Researcher: The target is a bacterial ArsR-type helix-turn-helix domain protein: MKTPKQLERYFKGAANHHRIAILSLVERQNGATVEKIAAVLGANFKTISQHTKVLVQAGLLNKSYRGRQVHHSLSPYGQSFIRFMKTF

The starting minibinder is: DDEEGLPILNDEEAEQLLIRIFRLGERVRELREAGVDASEIVRKFIRASRVVRRRVSDPEYRDLLAKIVDHFAGYFTPEELRELREILAQ

Folding the sequences together gives this model.
């Protein structure tokens, strides 16, 4: 099973490396906020915020709200996608 | 112009196209498992696959397309698979 770093060969754009890492993180830590994701990945908040918005627009992440916090989970497509990517 | 080479997609554009192709494949699976006609979605899958062949030169993205086609192969008709494999062989 390939790690997020090994999967980066298929997604070489700088923005895309973060997107694969975000999906893998949310798979493990359902409900992650942008702050949590940014802290774990060592990336700035604005960069992660932009990537999560793209992943939501692409239908791979879902947002849910708990008060004013936005929590992210994998959509069914996002779950299928990251599971598929791990079978290489 | 029907034989004009289109500009090569950058990595971001190639990734987004491959993600779209994957989602189209999931939709074909969903529809055909439910016994619903998926012909329109398959046409979109094939058209997007042809764009990868024509506008994405990186062999690793093209390899990813082949893996996506194999992943969904059981949900395509033999004719649909033949067309996709011809695209992949180009």
């Amino acid at each position: 099973m390939k790690t997020p770093k090994q999967l980066e060969r298929y997604f070489k754009g700088a923005a895309n490396h973060h997107r694969i890492a975000i999906l893998s993180l949310v798979e493990r830590q359902n409900g992650a906020t942008v702050e949590k994701i940014a802290a774990v990945l060592g990336a700035n908040f604005k960069t992660i915020s932009q990537h999560t918005k793209v992943l939501v627009q692409a239908g791979l992440l879902n947002k849910s709200y708990r008060g004013r916090q936005v929590h992210h989970s994998l959509s069914p497509y996002g779950q299928s996608f990251i599971r598929f990517m791990k079978t290489f | 112009d029907d034989e004009e080479g289109l500009p090569i997609l950058n990595d971001e554009e190639a990734e987004q196209l491959l993600i779209r192709i994957f989602r189209l494949g999931e939709r074909v699976r969903e529809l055909r498992e439910a016994g619903v006609d998926a012909s329109e979605i398959v046409r979109k899958f094939i058209r997007a696959s042809r764009v990868v062949r024509r506008r994405v030169s990186d062999p690793e993205y093209r390899d990813l397309l082949a893996k996506i086609v194999d992943h969904f192969a059981g949900y395509f008709t033999p004719e649909e698979l033949r067309e996709l494999r011809e695209i992949l062989a180009q």

Where do they meet?

Modeller: Binder helices 1 and 3 cover a largely helical site. It includes the target's aromatic Tyr10, Tyr77, Phe81, Phe84 and Phe88, nonpolar Ala58 and Leu60, and polar Lys12, Asn16 and Arg19. All structures and effects on binding here are computed, not measured.

Researcher: What's the binding outcome of Phe22Ile + Asp58Glu?

Modeller: A large predicted reduction. In the starting design, binder Phe22 rests against target Ser80, Phe81 and Phe84, while the binder's loop residue Asp58 forms a salt bridge with Lys12. This candidate has no reliable pose, and the two mutations' effects can't be separated.

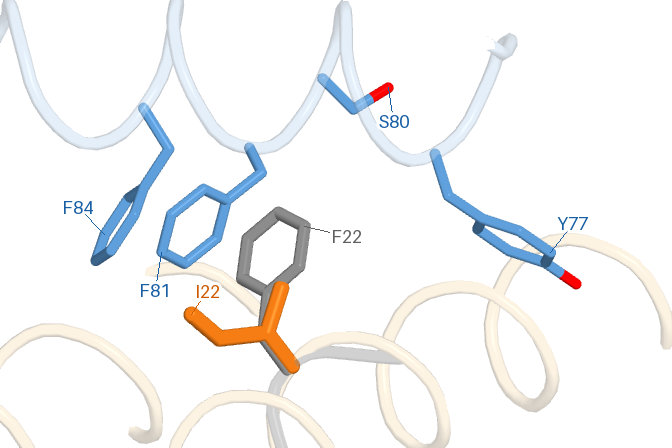
Phe22Ile near target Ser80, Phe81 and Phe84, overlaid on the earlier pose, with the old side chain gray, the new orange and target residues blue. Throughout, dashed lines are the polar contacts of just the one model drawn; the description keeps to bonds found in a majority of the models.

Researcher: Is Glu15Ala + Phe22Tyr worth pursuing?

Modeller: No, it's predicted to bind worse. Binder Glu15, on helix 1, touches target Phe11 and hydrogen-bonds to Asn16. Alanine can't make that bond, and tyrosine brings a hydroxyl toward an aromatic patch. Either could matter, but the pose is uncertain.

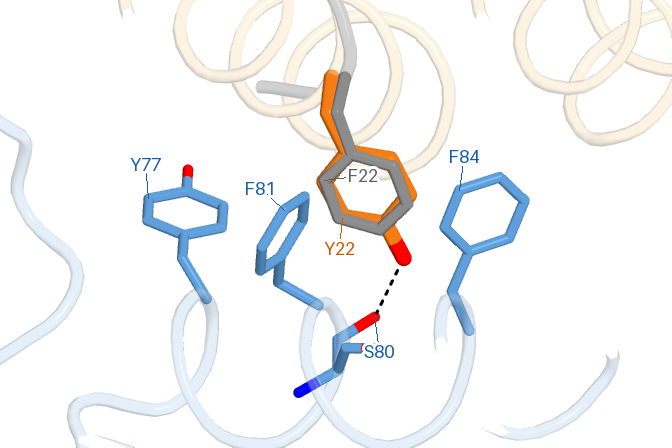
Phe22Tyr beside target Ser80, Phe81 and Phe84.

Researcher: Tell me if Glu12Tyr + Phe22Tyr compromises binding.

Modeller: Yes, severely, according to the prediction. Tyrosine can't reproduce the salt bridge from binder Glu12, on helix 1, to target Arg19. No convincing pose emerges, and with Phe22 also changed, neither mutation takes the blame alone.

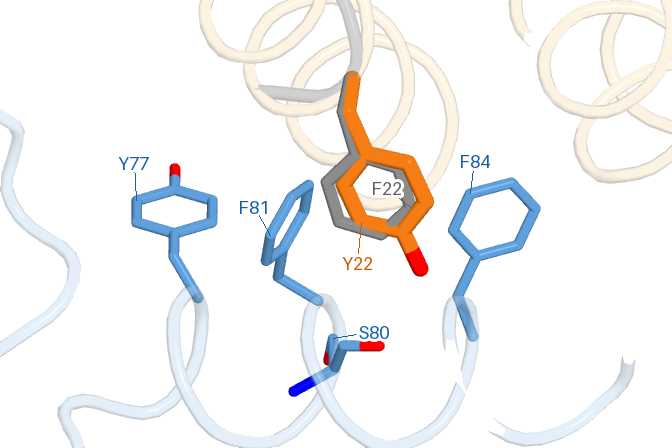
Phe22Tyr overlaid on the earlier pose, near target Ser80, Phe81 and Phe84.

Researcher: Does Asp58Tyr impair binding?

Modeller: No, predicted binding is about the same. The salt bridge to target Lys12 gives way to a hydrogen bond with Arg9's backbone, and some contacts with target Tyr10 and Asn16 lapse. That bridge seems dispensable. The starting design remains the current lead.

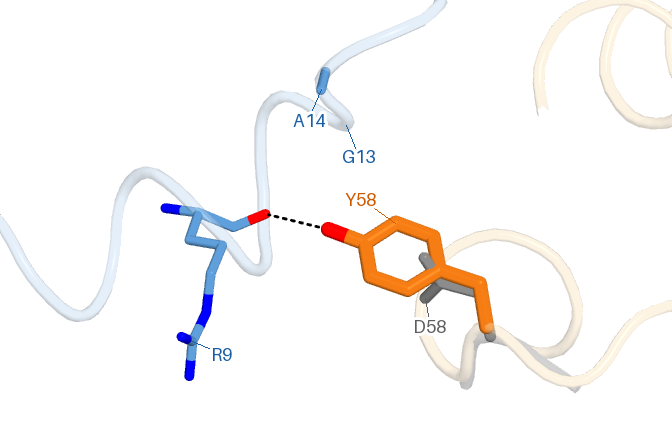
Asp58Tyr near target Arg9 and Gly13, with the old binder overlaid on the new pose.

Researcher: Is Tyr61Phe bad news?

Modeller: It's neutral news in the model. Binder Tyr61, on helix 3, hydrogen-bonds to the backbone of target Tyr10 and Lys12, whereas phenylalanine only grazes Lys12. Those bonds apparently add little, or a new contact between binder Ile19 and target Ala58 compensates. Tyr61 stays.

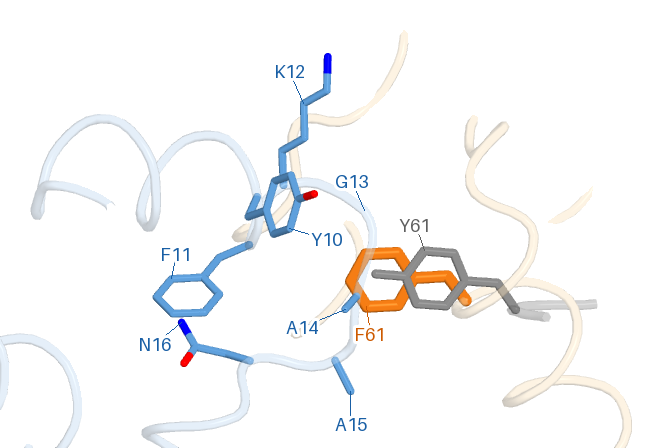
Tyr61Phe beside the target stretch from Tyr10 to Asn16.

Researcher: What does Arg23Gln do to binding?

Modeller: No meaningful shift is predicted. Both side chains reach from helix 1 to hydrogen-bond with the backbone of target Ala58, so the charge seems unnecessary. Arg23 is retained.

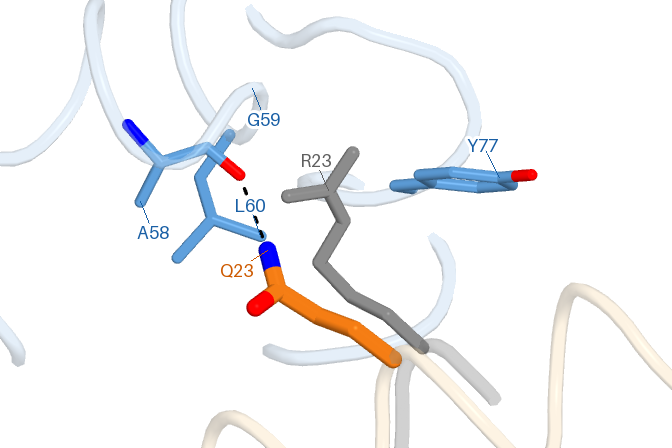
Arg23Gln near target Ala58, Gly59 and Tyr77.

Researcher: Is Glu15Phe worth pursuing?

Modeller: Yes, it's predicted to bind far better and becomes the current lead. Glutamate lay against target Phe11 and Asn16; the ring instead settles against Val54, Leu55 and Arg19, probably burying nonpolar surface. Its neighbours rearrange: binder Asp11 takes over the Arg19 salt bridge from Glu12, which now touches Val54, and binder Gln16 hydrogen-bonds to Val54's backbone.

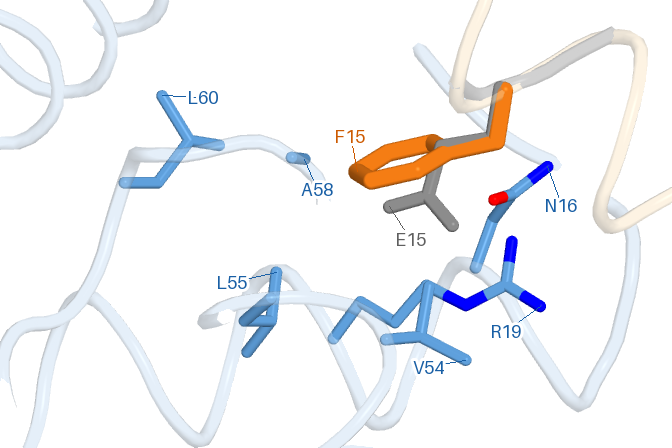
Glu15Phe among target Arg19, Val54 and Leu55, with the old binder overlaid on the new pose.

Researcher: Tell me whether Glu26Ala compromises binding.

Modeller: Yes, predicted binding falls below the current lead's. Binder position 26, on helix 1, touches target Tyr77 either way. Glutamate's length or polarity may suit this spot, but the contacts don't settle it.

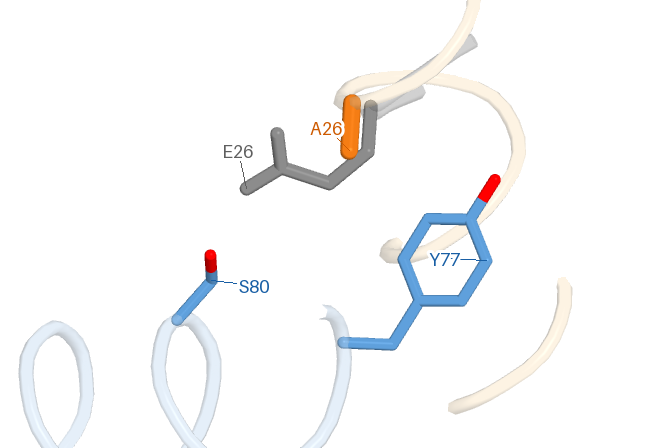
Glu26Ala beside target Tyr77 and Ser80.

Researcher: Does Phe15Arg impair binding?

Modeller: Yes, the predicted loss is large, with no dependable pose. Arginine would put a positive charge beside target Arg19 and against nonpolar Val54 and Leu55, a likely mismatch on both counts.

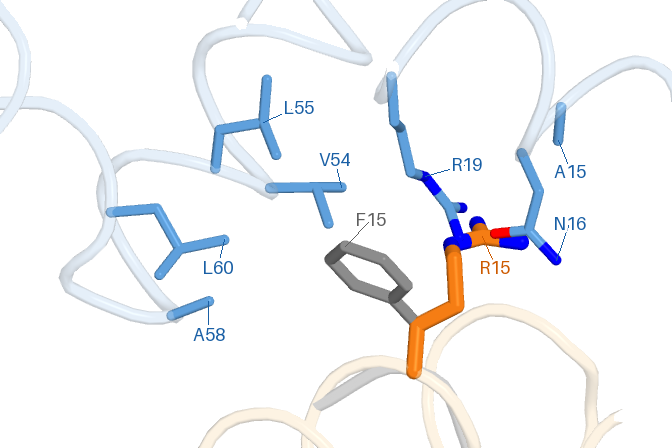
Phe15Arg overlaid on the earlier pose, near target Arg19, Val54 and Leu55.

Researcher: Is Arg27Glu + Lys67Glu bad news?

Modeller: No, predicted binding rises, and both mutations join the current lead. On helix 1, Arg27 only brushed target Tyr77, and Glu27 makes no lasting contact. On helix 3, Glu67 lies against target Phe84 and Phe88 as lysine did. Elsewhere, binder Phe15 gains target Leu60, and binder Tyr61 gains Asn16. Extra negative charge may suit this fairly basic target, but neither mutation is isolated.

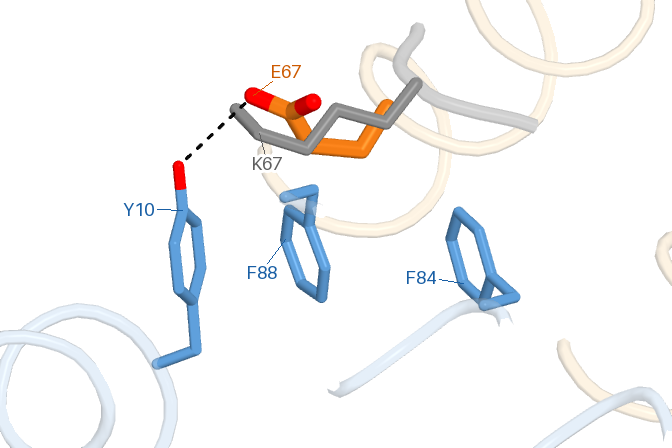
Lys67Glu near target Tyr10, Phe84 and Phe88.

Researcher: What's the outcome of Glu67Val?

Modeller: A predicted reduction, although valine keeps target Phe84 and Phe88 and adds Tyr10. The contacts don't explain it; losing the charge or valine's weak helix preference might.

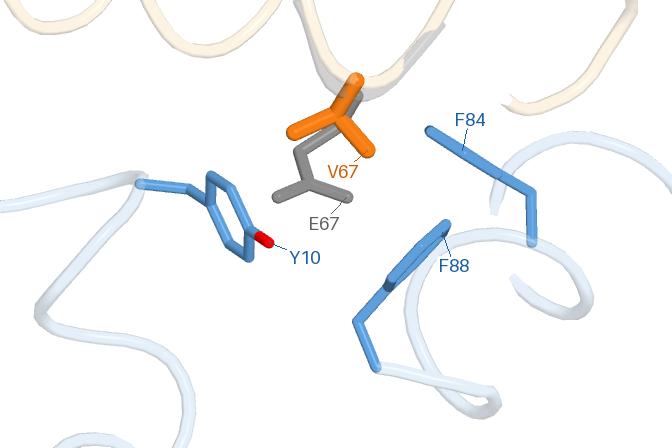
Glu67Val among target Tyr10, Phe84 and Phe88.

Researcher: Is Asp11Ile worth pursuing?

Modeller: No, it's expected to bind far worse. Binder Asp11's salt bridge with target Arg19 is lost, and isoleucine sits against Lys12, with a backbone hydrogen bond to Asn16. Binder Glu12 reclaims Arg19, while Phe15 leaves target Val54 and Leu55 for Phe11 and Asn16. The aspartate may hold helix 1 where that ring fits best.

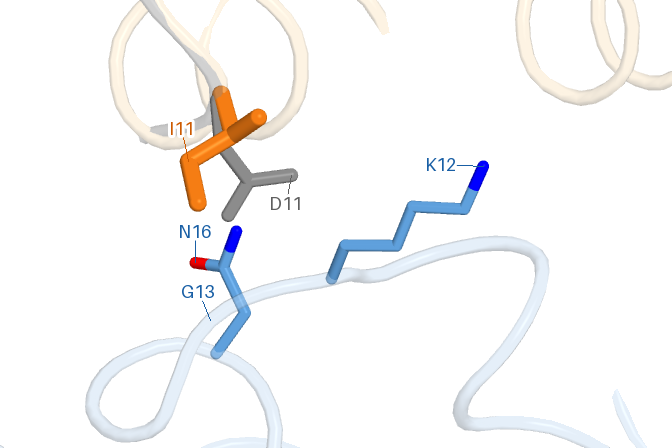
Asp11Ile near target Lys12 and Asn16, with the old binder overlaid on the new pose.

Researcher: Tell me if Phe22Leu compromises binding.

Modeller: Yes, heavily in the prediction, and no trustworthy pose remains. This time position 22 changes alone. Leucine is nonpolar too, so the patch of target Ser80, Phe81 and Phe84 probably needs phenylalanine's size and flat shape.

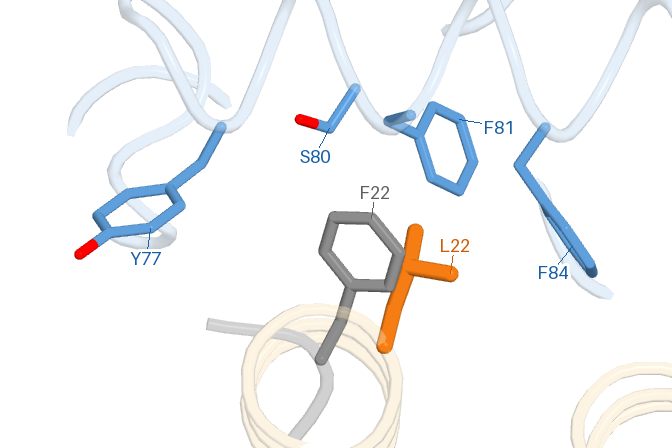
Phe22Leu beside target Ser80, Phe81 and Phe84.

Researcher: Does Glu12Tyr by itself impair binding?

Modeller: Yes, modelled binding drops sharply. Both residues touch target Val54, so the contacts offer no explanation. Added bulk or lost negative charge near target Arg19 could be responsible.

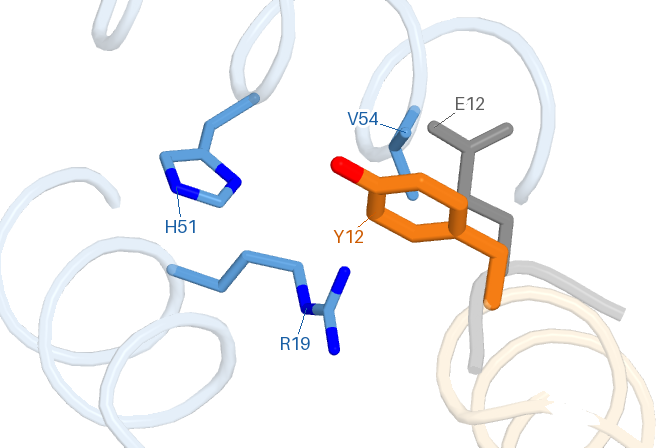
Glu12Tyr near target Arg19, His51 and Val54.

Researcher: Is Phe15Ile + Glu26Gln bad news?

Modeller: Yes, predicted binding suffers greatly, and the pose is unresolved. Isoleucine may not span target Arg19, Val54, Leu55 and Leu60 as the ring does, but the charge beside target Tyr77 disappears too, so the cause is ambiguous.

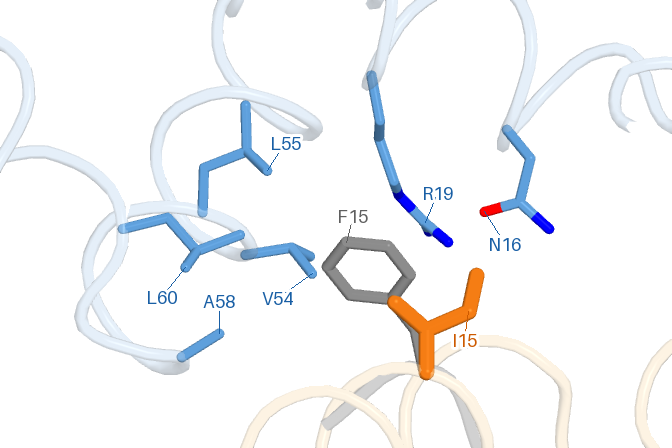
Phe15Ile overlaid on the earlier pose, near target Val54, Leu55 and Leu60.

Researcher: What's the binding outcome of Gln16Ile?

Modeller: A predicted improvement, making this the current lead. Binder Gln16 touched target Gln57 and Ala58, hydrogen-bonding to the former. Isoleucine gives up that bond but covers Val54 as well, probably extending the nonpolar patch around binder Phe15.

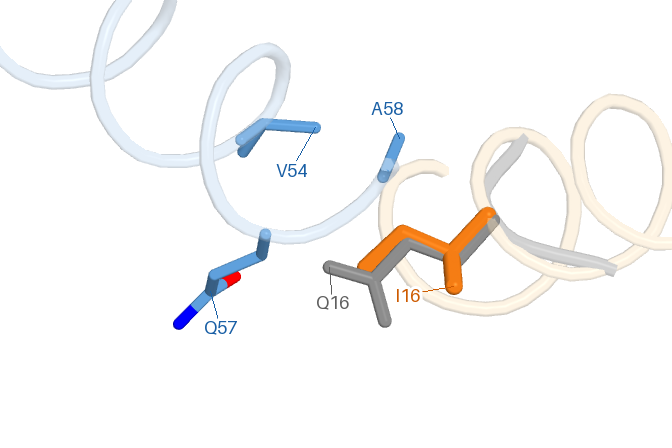
Gln16Ile against target Val54, Gln57 and Ala58.

Researcher: Is Glu26Phe worth pursuing?

Modeller: No, it's predicted to bind far worse. The ring keeps target Tyr77 and adds Ser80, but binder Asp63 and Glu67 lose their contacts with target Tyr10, including Glu67's hydrogen bond. Since alanine also fared worse, glutamate's polarity may matter here, with bulk perhaps disturbing helix 3's fit as well.

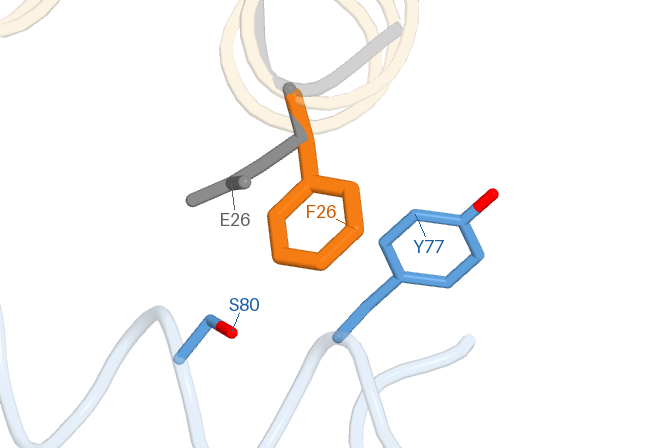
Glu26Phe beside target Tyr77 and Ser80.

Researcher: Which design comes out best overall?

Modeller: The one carrying Glu15Phe + Gln16Ile + Arg27Glu + Lys67Glu. It has a confidently modelled interface and is predicted to bind far better than the start: DDEEGLPILNDEEAFILLIRIFRLGEEVRELREAGVDASEIVRKFIRASRVVRRRVSDPEYRDLLAEIVDHFAGYFTPEELRELREILAQ

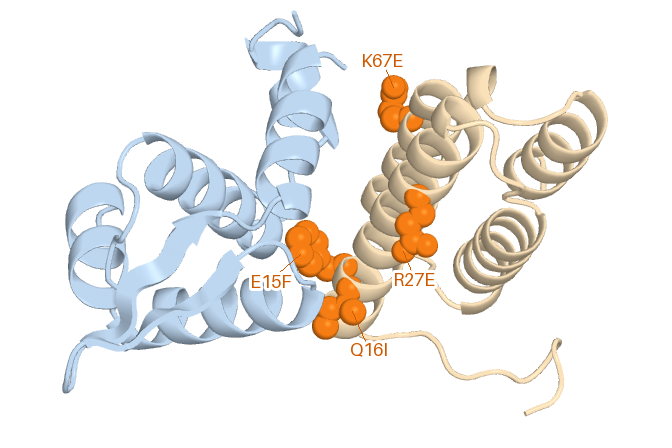
The final complex, with the target pale blue, the binder pale orange and side chains that differ from the start as orange spheres.

Researcher: So what does this target want from a binder?

Modeller: The predictions favor a nonpolar core on helix 1. Binder Phe15 covers target Val54, Leu55 and Leu60, with Ile16 alongside on Val54 and Ala58. Binder Phe22 meets target Phe81 and Phe84. Binder Ile19 lies between those patches, and Leu64, Ile68 and His71 on helix 3 also contact Phe84, though these positions were never varied.

Around that core, they favor acidic binder residues: Asp11 paired with target Arg19, Glu12 by Val54, Glu26 by Tyr77 and Glu67 by Tyr10 and Phe88. Glu27 is supported only together with Glu67. Binder positions 23, 58 and 61 each tolerated a substitution in the starting design.

They argue against positive charge at binder position 15, shrinking Phe22, and swapping the acids at 11, 12, 26 or 67 for nonpolar or aromatic side chains, even when the replacement touches more of the target.